# Side-chain swaps in a minibinder against a winged helix-turn-helix domain

The starting design was a 65-residue minibinder that laid its third strand alongside a strand of its target, a winged helix-turn-helix domain-containing protein from Pseudomonadota.

Target sequence: QARTLSVDGKPATLSSSEFALLKIFVNHALRTLTRKRLLELLHGPEYDGTDRGIDVQVWRLRRILETDPSTPRFIQTVRGRGYVFVPDGEAHAQT

Starting design: QFSNSGNTLIIEADSDELDYERLRRDPNYRAMRLKDDGKAIYIIIFNRPVSEEEARRIVERFLRQ

Modelled complex:
Amino acid sequence: QARTLSVDGKPATLSSSEFALLKIFVNHALRTLTRKRLLELLHGPEYDGTDRGIDVQVWRLRRILETDPSTPRFIQTVRGRGYVFVPDGEAHAQT
Amino acid sequence: QFSNSGNTLIIEADSDELDYERLRRDPNYRAMRLKDDGKAIYIIIFNRPVSEEEARRIVERFLRQ
């Protein structure tokens, strides 16, 4: 059974780690999540591993979601803070 | 189950419960479906913010028979 994301009818297959991270972003739409917070949501509050893995997983998600991963619209970087999922891909907003 | 965040409605459901193809083709909405073995999260983006009651009516309209 494949984990898939469909955007405008275009399906893409996700790994279990990609699916888990995207699900967290979707459940926290429009809220900036720090790398620490993302790791806590993925692995639990006592996880003390490196946060470098988050950047790689975000990069992988961007390649699936974004028309141009170097100019991301859906998973945006908030400089000095972390990442935010913007469902409409148009503007970063706090809600 | 659903949650509403401004112009975005997020629905967790059985994977065929909403008619994703009809939803995404409607010019009033944009839609994403995140699917895993019998379950799905639907992300529905409206052109404007909608009330929770309006969001529920839209969801009911797109329920698969």

All structures and binding effects described here were computed, and none was measured.

Binder Arg33 and Lys35 paired backbone to backbone with target Ser6 and Thr4. Between them, binder Leu34 reached into a largely nonpolar patch where the target's strand met a helix. The binder's first helix lay against the target loop at Asp8 and Gly9, while its second and fourth strands covered target Val26 and Pro87.

## Step 1: N7Y

N7Y replaced a binder loop asparagine that hydrogen-bonded to target Asp88. Computed scoring placed the variant far below the starting design, which remained the running best. No reliable bound arrangement emerged. A compact amide can donate a hydrogen bond to a nearby carboxylate, and the much longer tyrosine probably could not reproduce that geometry.

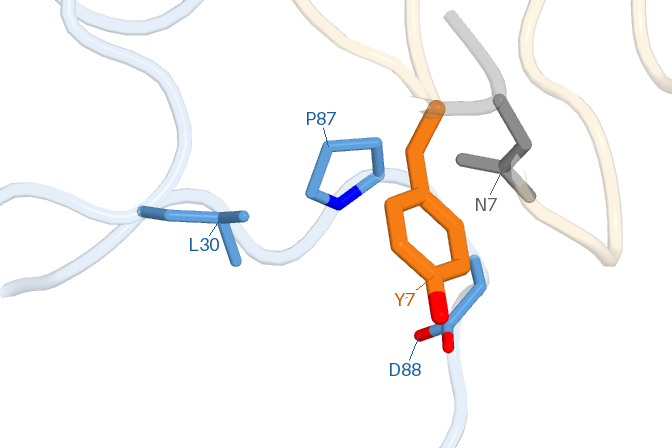
N7Y, with the old side chain in gray, the new one in orange and target Leu30, Pro87 and Asp88 in blue. The close-ups each come from a single predicted structure, whose polar contacts are dashed; the text counts only contacts that most of the models share.

## Step 2: E12Q, Y20Q, K35V and D37S

Binder Tyr20 had hydrogen-bonded to the backbone of target Ser6 and Gly9, and binder Lys35 had paired with target Thr4. Binder Glu12 and Asp37 only grazed target Lys23 and Gln1. With all four swapped, the target was predicted to find the binder a far looser partner. Its placement became uncertain. Losing the tyrosine's reach was a plausible cause, though no swap was isolated.

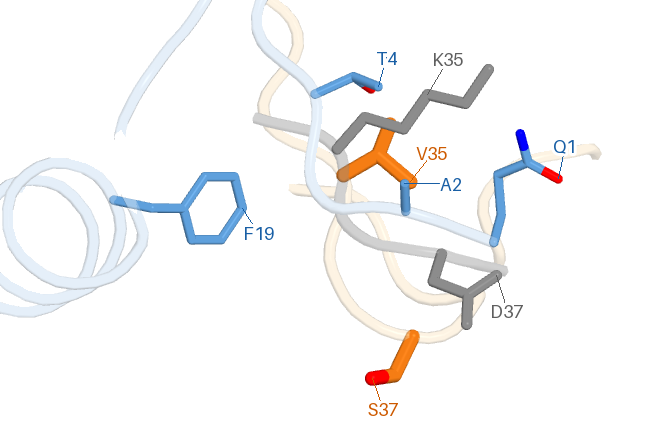
K35V and D37S beside target Gln1, Ala2, Thr4 and Phe19.

## Step 3: S3M

Ser3, in the binder's first strand, had no lasting contact with the target. S3M was tried, and modelled binding rose, making this the running best. The methionine just brushed target Ala29. A longer, nonpolar side chain may have covered a little more surface at the rim, although so light a contact explained the gain only in part.

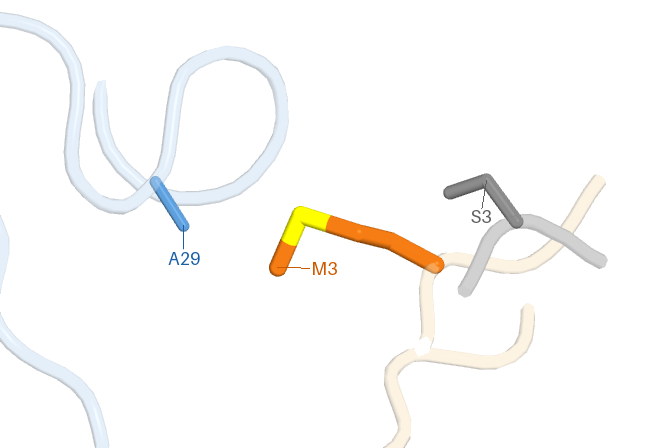
S3M beside target Ala29.

## Step 4: R33V, K35E and D37G

These swaps changed the binder residues paired with target Ser6 and Thr4, along with the loop aspartate near target Gln1. The predicted outcome was a wash, and the running best was kept. Both backbone pairings survived, as might be expected of bonds that need no side chain. The glycine skimmed target Gln1 and Ala2, while binder Met32 lost contact with target Phe74.

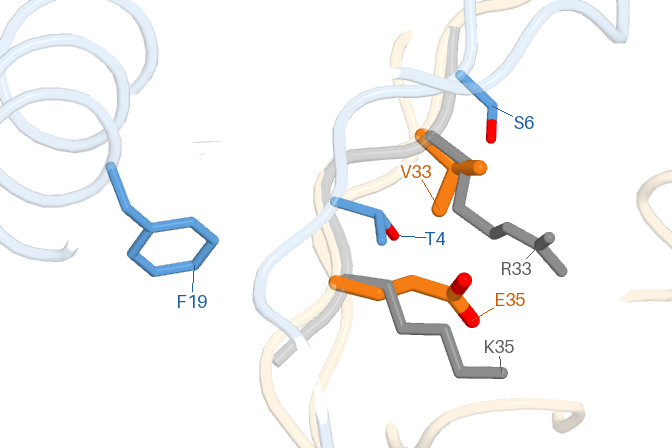
K35E and R33V with target Thr4, Ser6 and Phe19.

## Step 5: R33K

R33K kept the positive charge on the binder residue paired with target Ser6. In the model, this binder engaged the target far less tightly than the running best did, and it was set aside. The backbone bond persisted, and binder Tyr20 even gained a hydrogen bond to target Ser6. The contacts did not explain the drop.

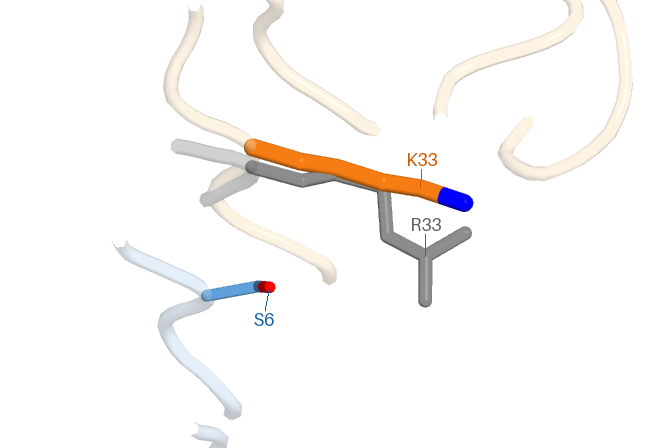
R33K beside target Ser6.

## Step 6: K35N

K35N shortened the binder residue paired with target Thr4. The prediction placed it far below the running best. The pairing held, but binder Tyr20 lost its hydrogen bond to the backbone of target Gly9. Asparagine is a poor strand former and may have shifted the binder's seating.

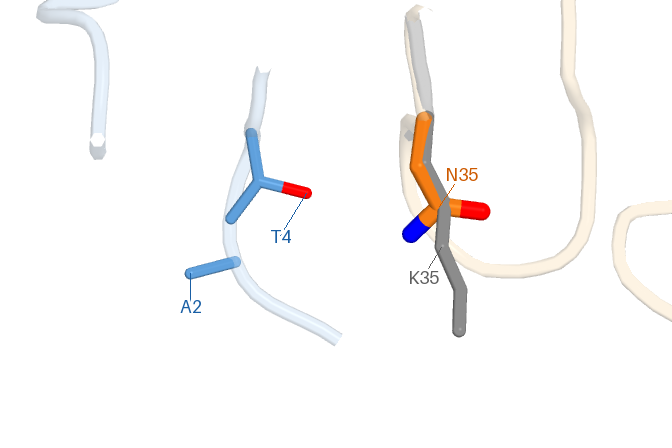
K35N with target Ala2 and Thr4.

## Step 7: M32Q, D36Y and D37Y

Binder Met32 had rested against target Val7 and Phe74. Binder Asp36 lay on target Phe19 and formed a salt bridge with target Arg3, while its neighbour Asp37 made little contact. With the three swaps, the binder was expected to be a much looser partner. The model found no dependable complex. Making a nonpolar contact polar and removing a charge pair could each have contributed.

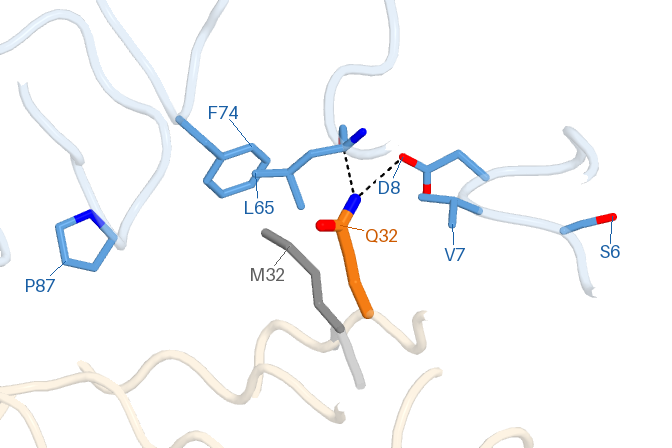
M32Q among target Ser6, Val7, Asp8, Leu65, Phe74 and Pro87.

## Step 8: S5A, Y20F and D36P

Binder Ser5 had grazed target Leu30, binder Tyr20 bonded to the target backbone at Ser6, Asp8 and Gly9, and binder Asp36 paired with target Arg3. When all three were swapped, predicted binding dropped sharply, leaving no trustworthy arrangement. Phenylalanine lacks tyrosine's hydroxyl, and proline both removes the charge and tends to disrupt strands, so either could have been responsible.

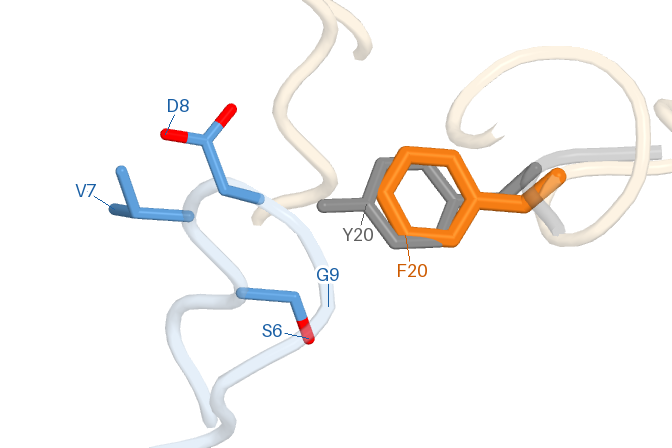
Y20F, overlaid on the earlier design's pose, with target Ser6, Val7, Asp8 and Gly9.

## Step 9: L34I

L34I altered the binder leucine nestled among target Leu5, Phe19, Leu22 and Lys23. Against the running best, the computed outcome was a large loss, and the binder could not be placed with confidence. Isoleucine matches leucine in size and greasiness but branches nearer the backbone, which suggested that this patch selected for side-chain shape.

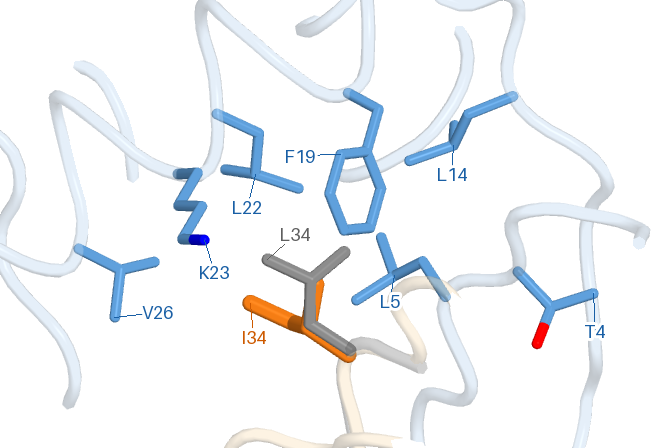
L34I, overlaid on the earlier design's pose, among target residues including Leu5, Phe19, Leu22 and Lys23.

## Step 10: I10W, R33N, I43W and I45V

Binder Ile10 and Ile43 had covered target Val26, the latter also meeting target Phe85. Binder Ile45 lay on target Pro87 and Asp88, and binder Arg33 paired with target Ser6. The variant was predicted to engage the target far less tightly than the running best, and it had no settled position. The tryptophans may have overfilled the space between binder sheet and target, though the other swaps could also have mattered.

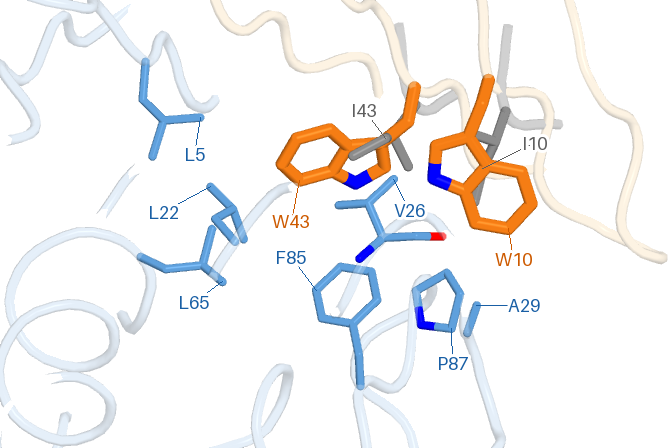
I43W and I10W with target residues including Leu22, Val26, Phe85 and Pro87.

## Step 11: Y20L, D37Y and I43L

This step changed the binder's hydrogen-bonding Tyr20, its loop aspartate near target Gln1, and its isoleucine against target Val26 and Phe85. Computed scoring put the variant far below the running best, with no credible complex to inspect. Leucine cannot supply tyrosine's side-chain hydrogen bonds, a likely cost that could not be separated from the other changes.

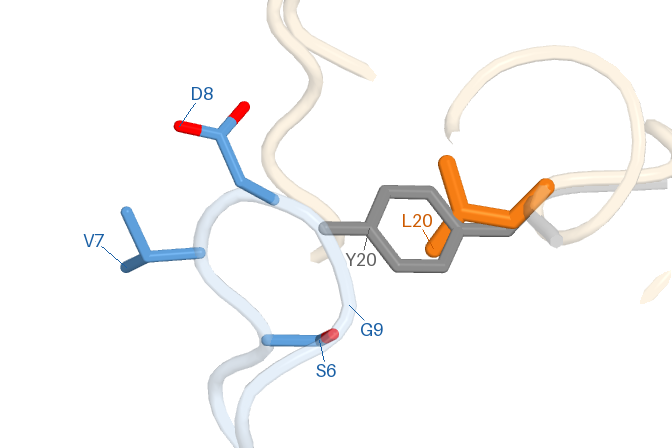
Y20L beside target Ser6, Val7, Asp8 and Gly9.

## Step 12: T8I, R24H and D37G

Thr8, in the binder's second strand, had touched target Pro87. The binder's helical Arg24 lay against target Asp8 and Gly9, and its Asp37 grazed target Gln1. With these swaps, the target was predicted to find the binder a tighter partner, and all three entered the running best.

Binder Ile8 met target Pro87 and Asp88, the histidine kept the arginine's contacts, and the glycine brushed target Ala2. Target Asp8 also gained packing from binder Arg30 and a hydrogen bond from the backbone of binder Ala31. Better nonpolar cover of the proline and closer seating of that loop may both have helped, but the credit belonged to the set.

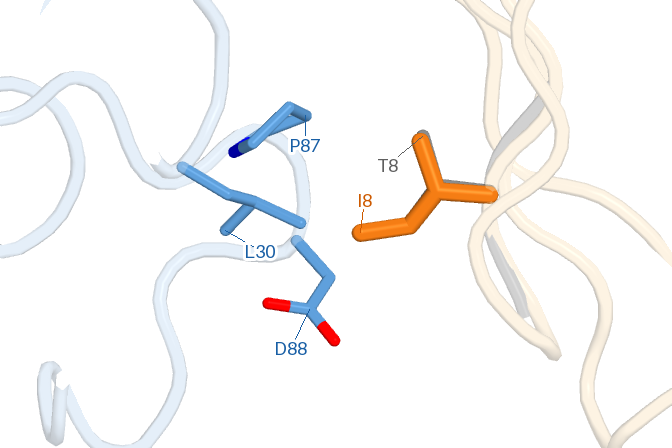
T8I with target Leu30, Pro87 and Asp88.

## Step 13: I8M, L34V and I45Q

Binder Ile8 and Ile45 had shared target Pro87 and Asp88, while binder Leu34 filled the patch around target Phe19. The three swaps were tried together, and modelled binding fell steeply, with no convincing placement. Valine is shorter than leucine and branched like isoleucine, so the result fitted the shape preference inferred in step 9. Disturbed packing over the proline may have added to it.

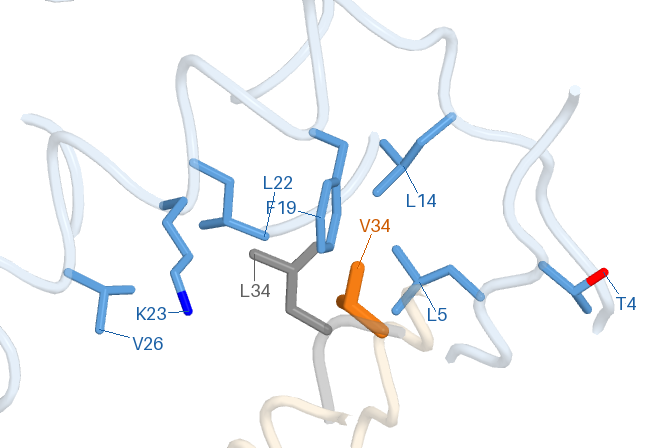
L34V among target residues including Leu5, Phe19, Leu22 and Lys23.

## Step 14: F2I, S15A, R33K and D36E

Binder Phe2 and Ser15 had no persistent target contacts. Binder Arg33 paired with target Ser6, and binder Asp36 met target Arg3 and Phe19. The predicted outcome was a gain, and all four swaps were carried forward.

Binder Ile2 now rested on target Asn27, while the alanine stayed clear of the target. The lysine kept the backbone pairing, and the glutamate kept both packing and salt bridge. The added rim contact or the longer acid's reach could have helped. R33K had been predicted to be very costly alone, so its effect apparently depended on the surrounding sequence.

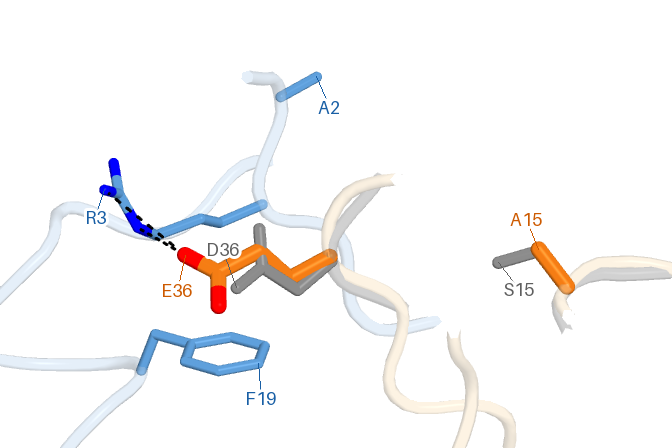
D36E and S15A, shown with target Ala2, Arg3 and Phe19.

## Step 15: N4H, R30S and I45V

Binder Asn4 had no regular contact, but binder Arg30 lay on target Asp8 and hydrogen-bonded to the backbone of target Asp88. Binder Ile45 covered target Pro87 and Asp88. The modelled variant engaged the target much less tightly than the running best did, and its position was unresolved. Serine and valine may have been too short to maintain those loop contacts.

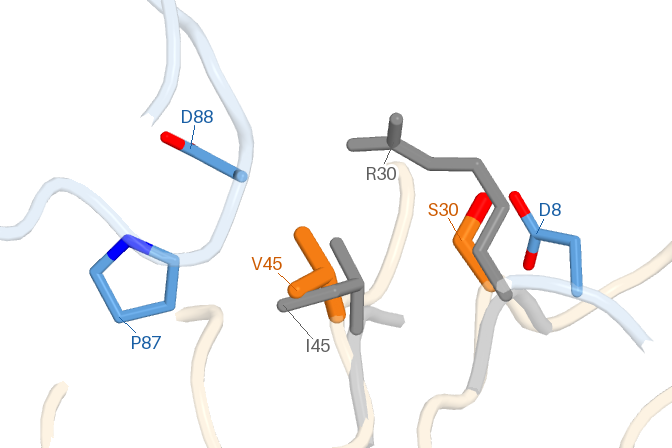
I45V and R30S, overlaid on the earlier design's pose, with target Asp8, Pro87 and Asp88.

## Step 16: Y20W, H24N, R30F and G37A

Binder Tyr20, His24 and Arg30 had all met the target loop around Asp8, while binder Gly37 skimmed target Gln1 and Ala2. The prediction placed the combination far below the running best and offered no reliable complex. Tryptophan and phenylalanine probably could not replace the hydrogen bonds of tyrosine and arginine, though individual effects stayed unknown.

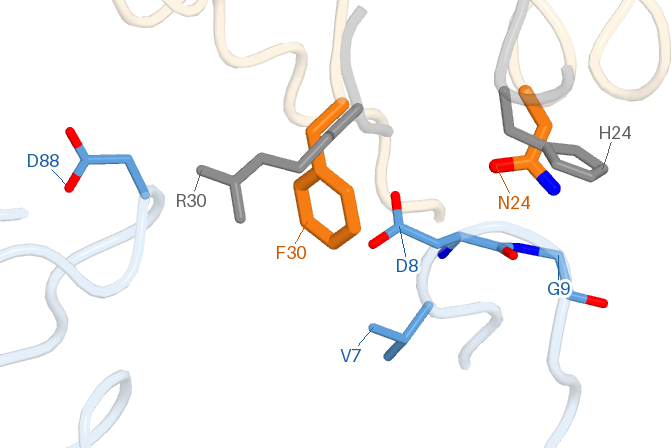
R30F and H24N, overlaid on the earlier design's pose, with target Val7, Asp8, Gly9 and Asp88.

## Step 17: K35E, R56L and F62Y

Binder Lys35 had paired with target Thr4, whereas Arg56 and Phe62, in the binder's second helix, made no sustained target contact. With these swaps, the binder was expected to be a looser partner, and the running best stood. The pairing remained, but binder Ile2 and Met3 lost their respective contacts with target Asn27 and Leu30. K35E had been part of a neutral set in step 4, so the helix swaps may have acted indirectly through the fold.

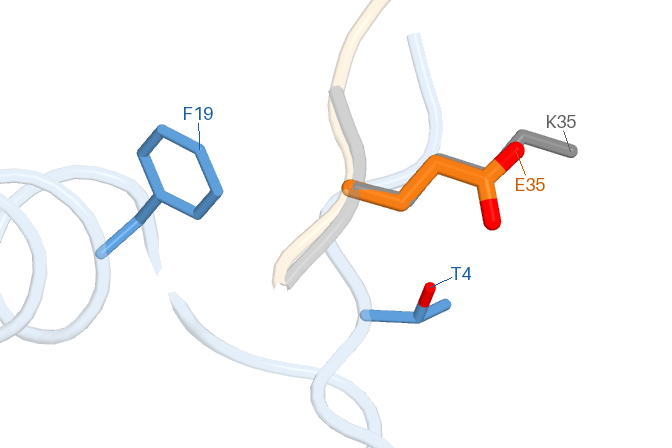
K35E with target Thr4 and Phe19.

## Step 18: N7S, H24L, L34M and I43V

Binder Asn7 had bonded to target Asp88, and binder His24 lay on target Asp8 and Gly9. Binder Leu34 and Ile43 covered the nonpolar surface from target Leu5 to Phe85. On swapping all four, computed binding dropped heavily.

The serine only grazed target Asp88, and the new leucine missed target Gly9. The methionine traded target Leu5 for Val26, while the valine left target Val26 and Phe85 for Pro87. The rim contacts of binder Ile2 and Met3 also went, as did the bond from binder Tyr20 to target Asp8. Together these changes suggested a poorer fit across the interface.

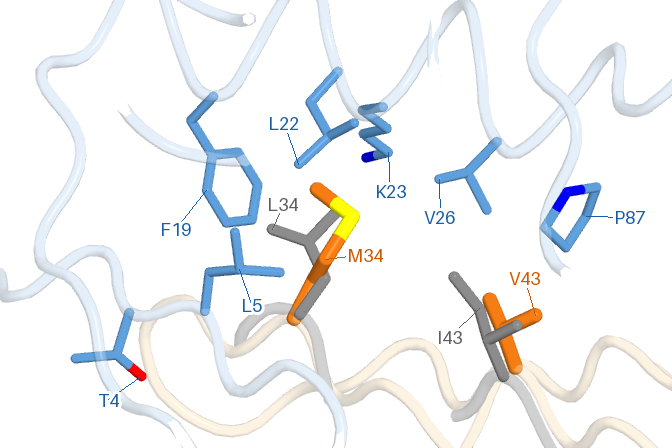
L34M and I43V with target residues including Leu5, Phe19, Val26 and Pro87.

## Step 19: K33Y

K33Y put an aromatic ring on the binder residue paired with target Ser6. Its predicted outcome was a wash, so the running best kept lysine. The tyrosine preserved the pairing and lay across target Thr4, Leu5 and Ser6, while binder Tyr20 shifted a hydrogen bond from the backbone of target Ser6 to its side chain. The added contact brought no clear computed benefit.

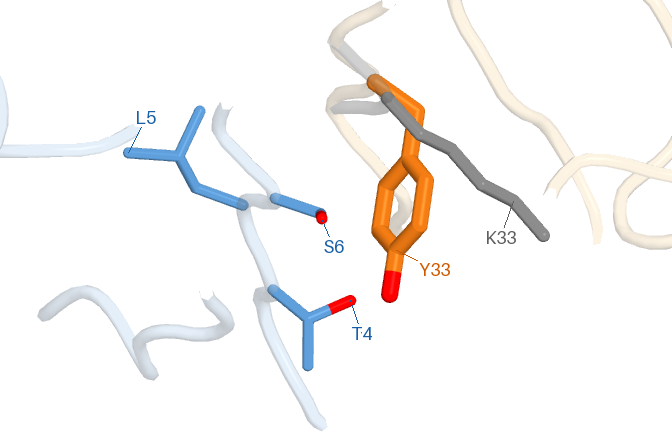
K33Y with target Thr4, Leu5 and Ser6.

## The final design

The overall best came from step 14 and carried F2I, S3M, T8I, S15A, R24H, R33K, D36E and D37G. It was predicted to bind far better than the start, with a confidently modelled interface.

Final design: QIMNSGNILIIEADADELDYERLHRDPNYRAMKLKEGGKAIYIIIFNRPVSEEEARRIVERFLRQ

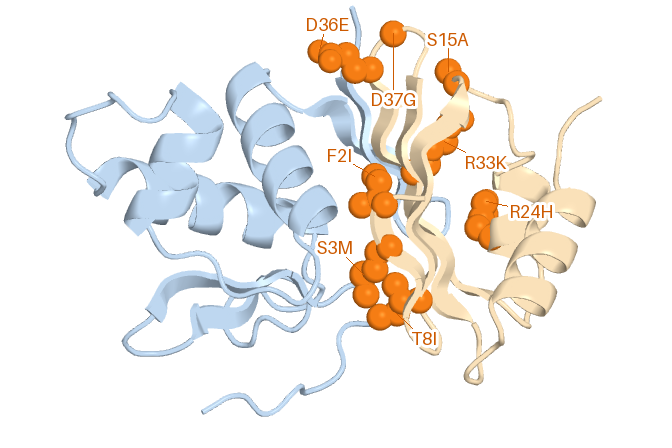
The whole final complex, with the target in pale blue, the binder in pale orange and side chains that differ from the start as orange spheres.

## What the target wanted from a binder

The predictions favored a binder strand whose backbone at positions 31, 33 and 35 paired with target Asp8, Ser6 and Thr4. Along it, they favored methionine at 32 against target Val7 and Phe74, leucine at 34 in the patch around target Phe19, and an acid at 36 facing target Arg3. Binder isoleucines at 8, 10, 41, 43 and 45 covered target Lys23, Val26, Phe85 and Pro87.

Around that core, the favored design held the target's loops with hydrogen-bond donors: binder Tyr20 for the backbone around target Asp8, and binder Asn7 and Arg30 for target Asp88. Predicted gains came with nonpolar side chains at binder rim positions 2, 3 and 8, though only Met3 was tested alone.

The predictions argued most directly against tyrosine at binder position 7, isoleucine at 34 and asparagine at 35, while lysine at 33 depended on context. On the weaker evidence of combined swaps, they also disfavored replacing binder Tyr20 or Arg30, removing the acid at 36, and making the sheet's nonpolar contacts bulkier, shorter or polar.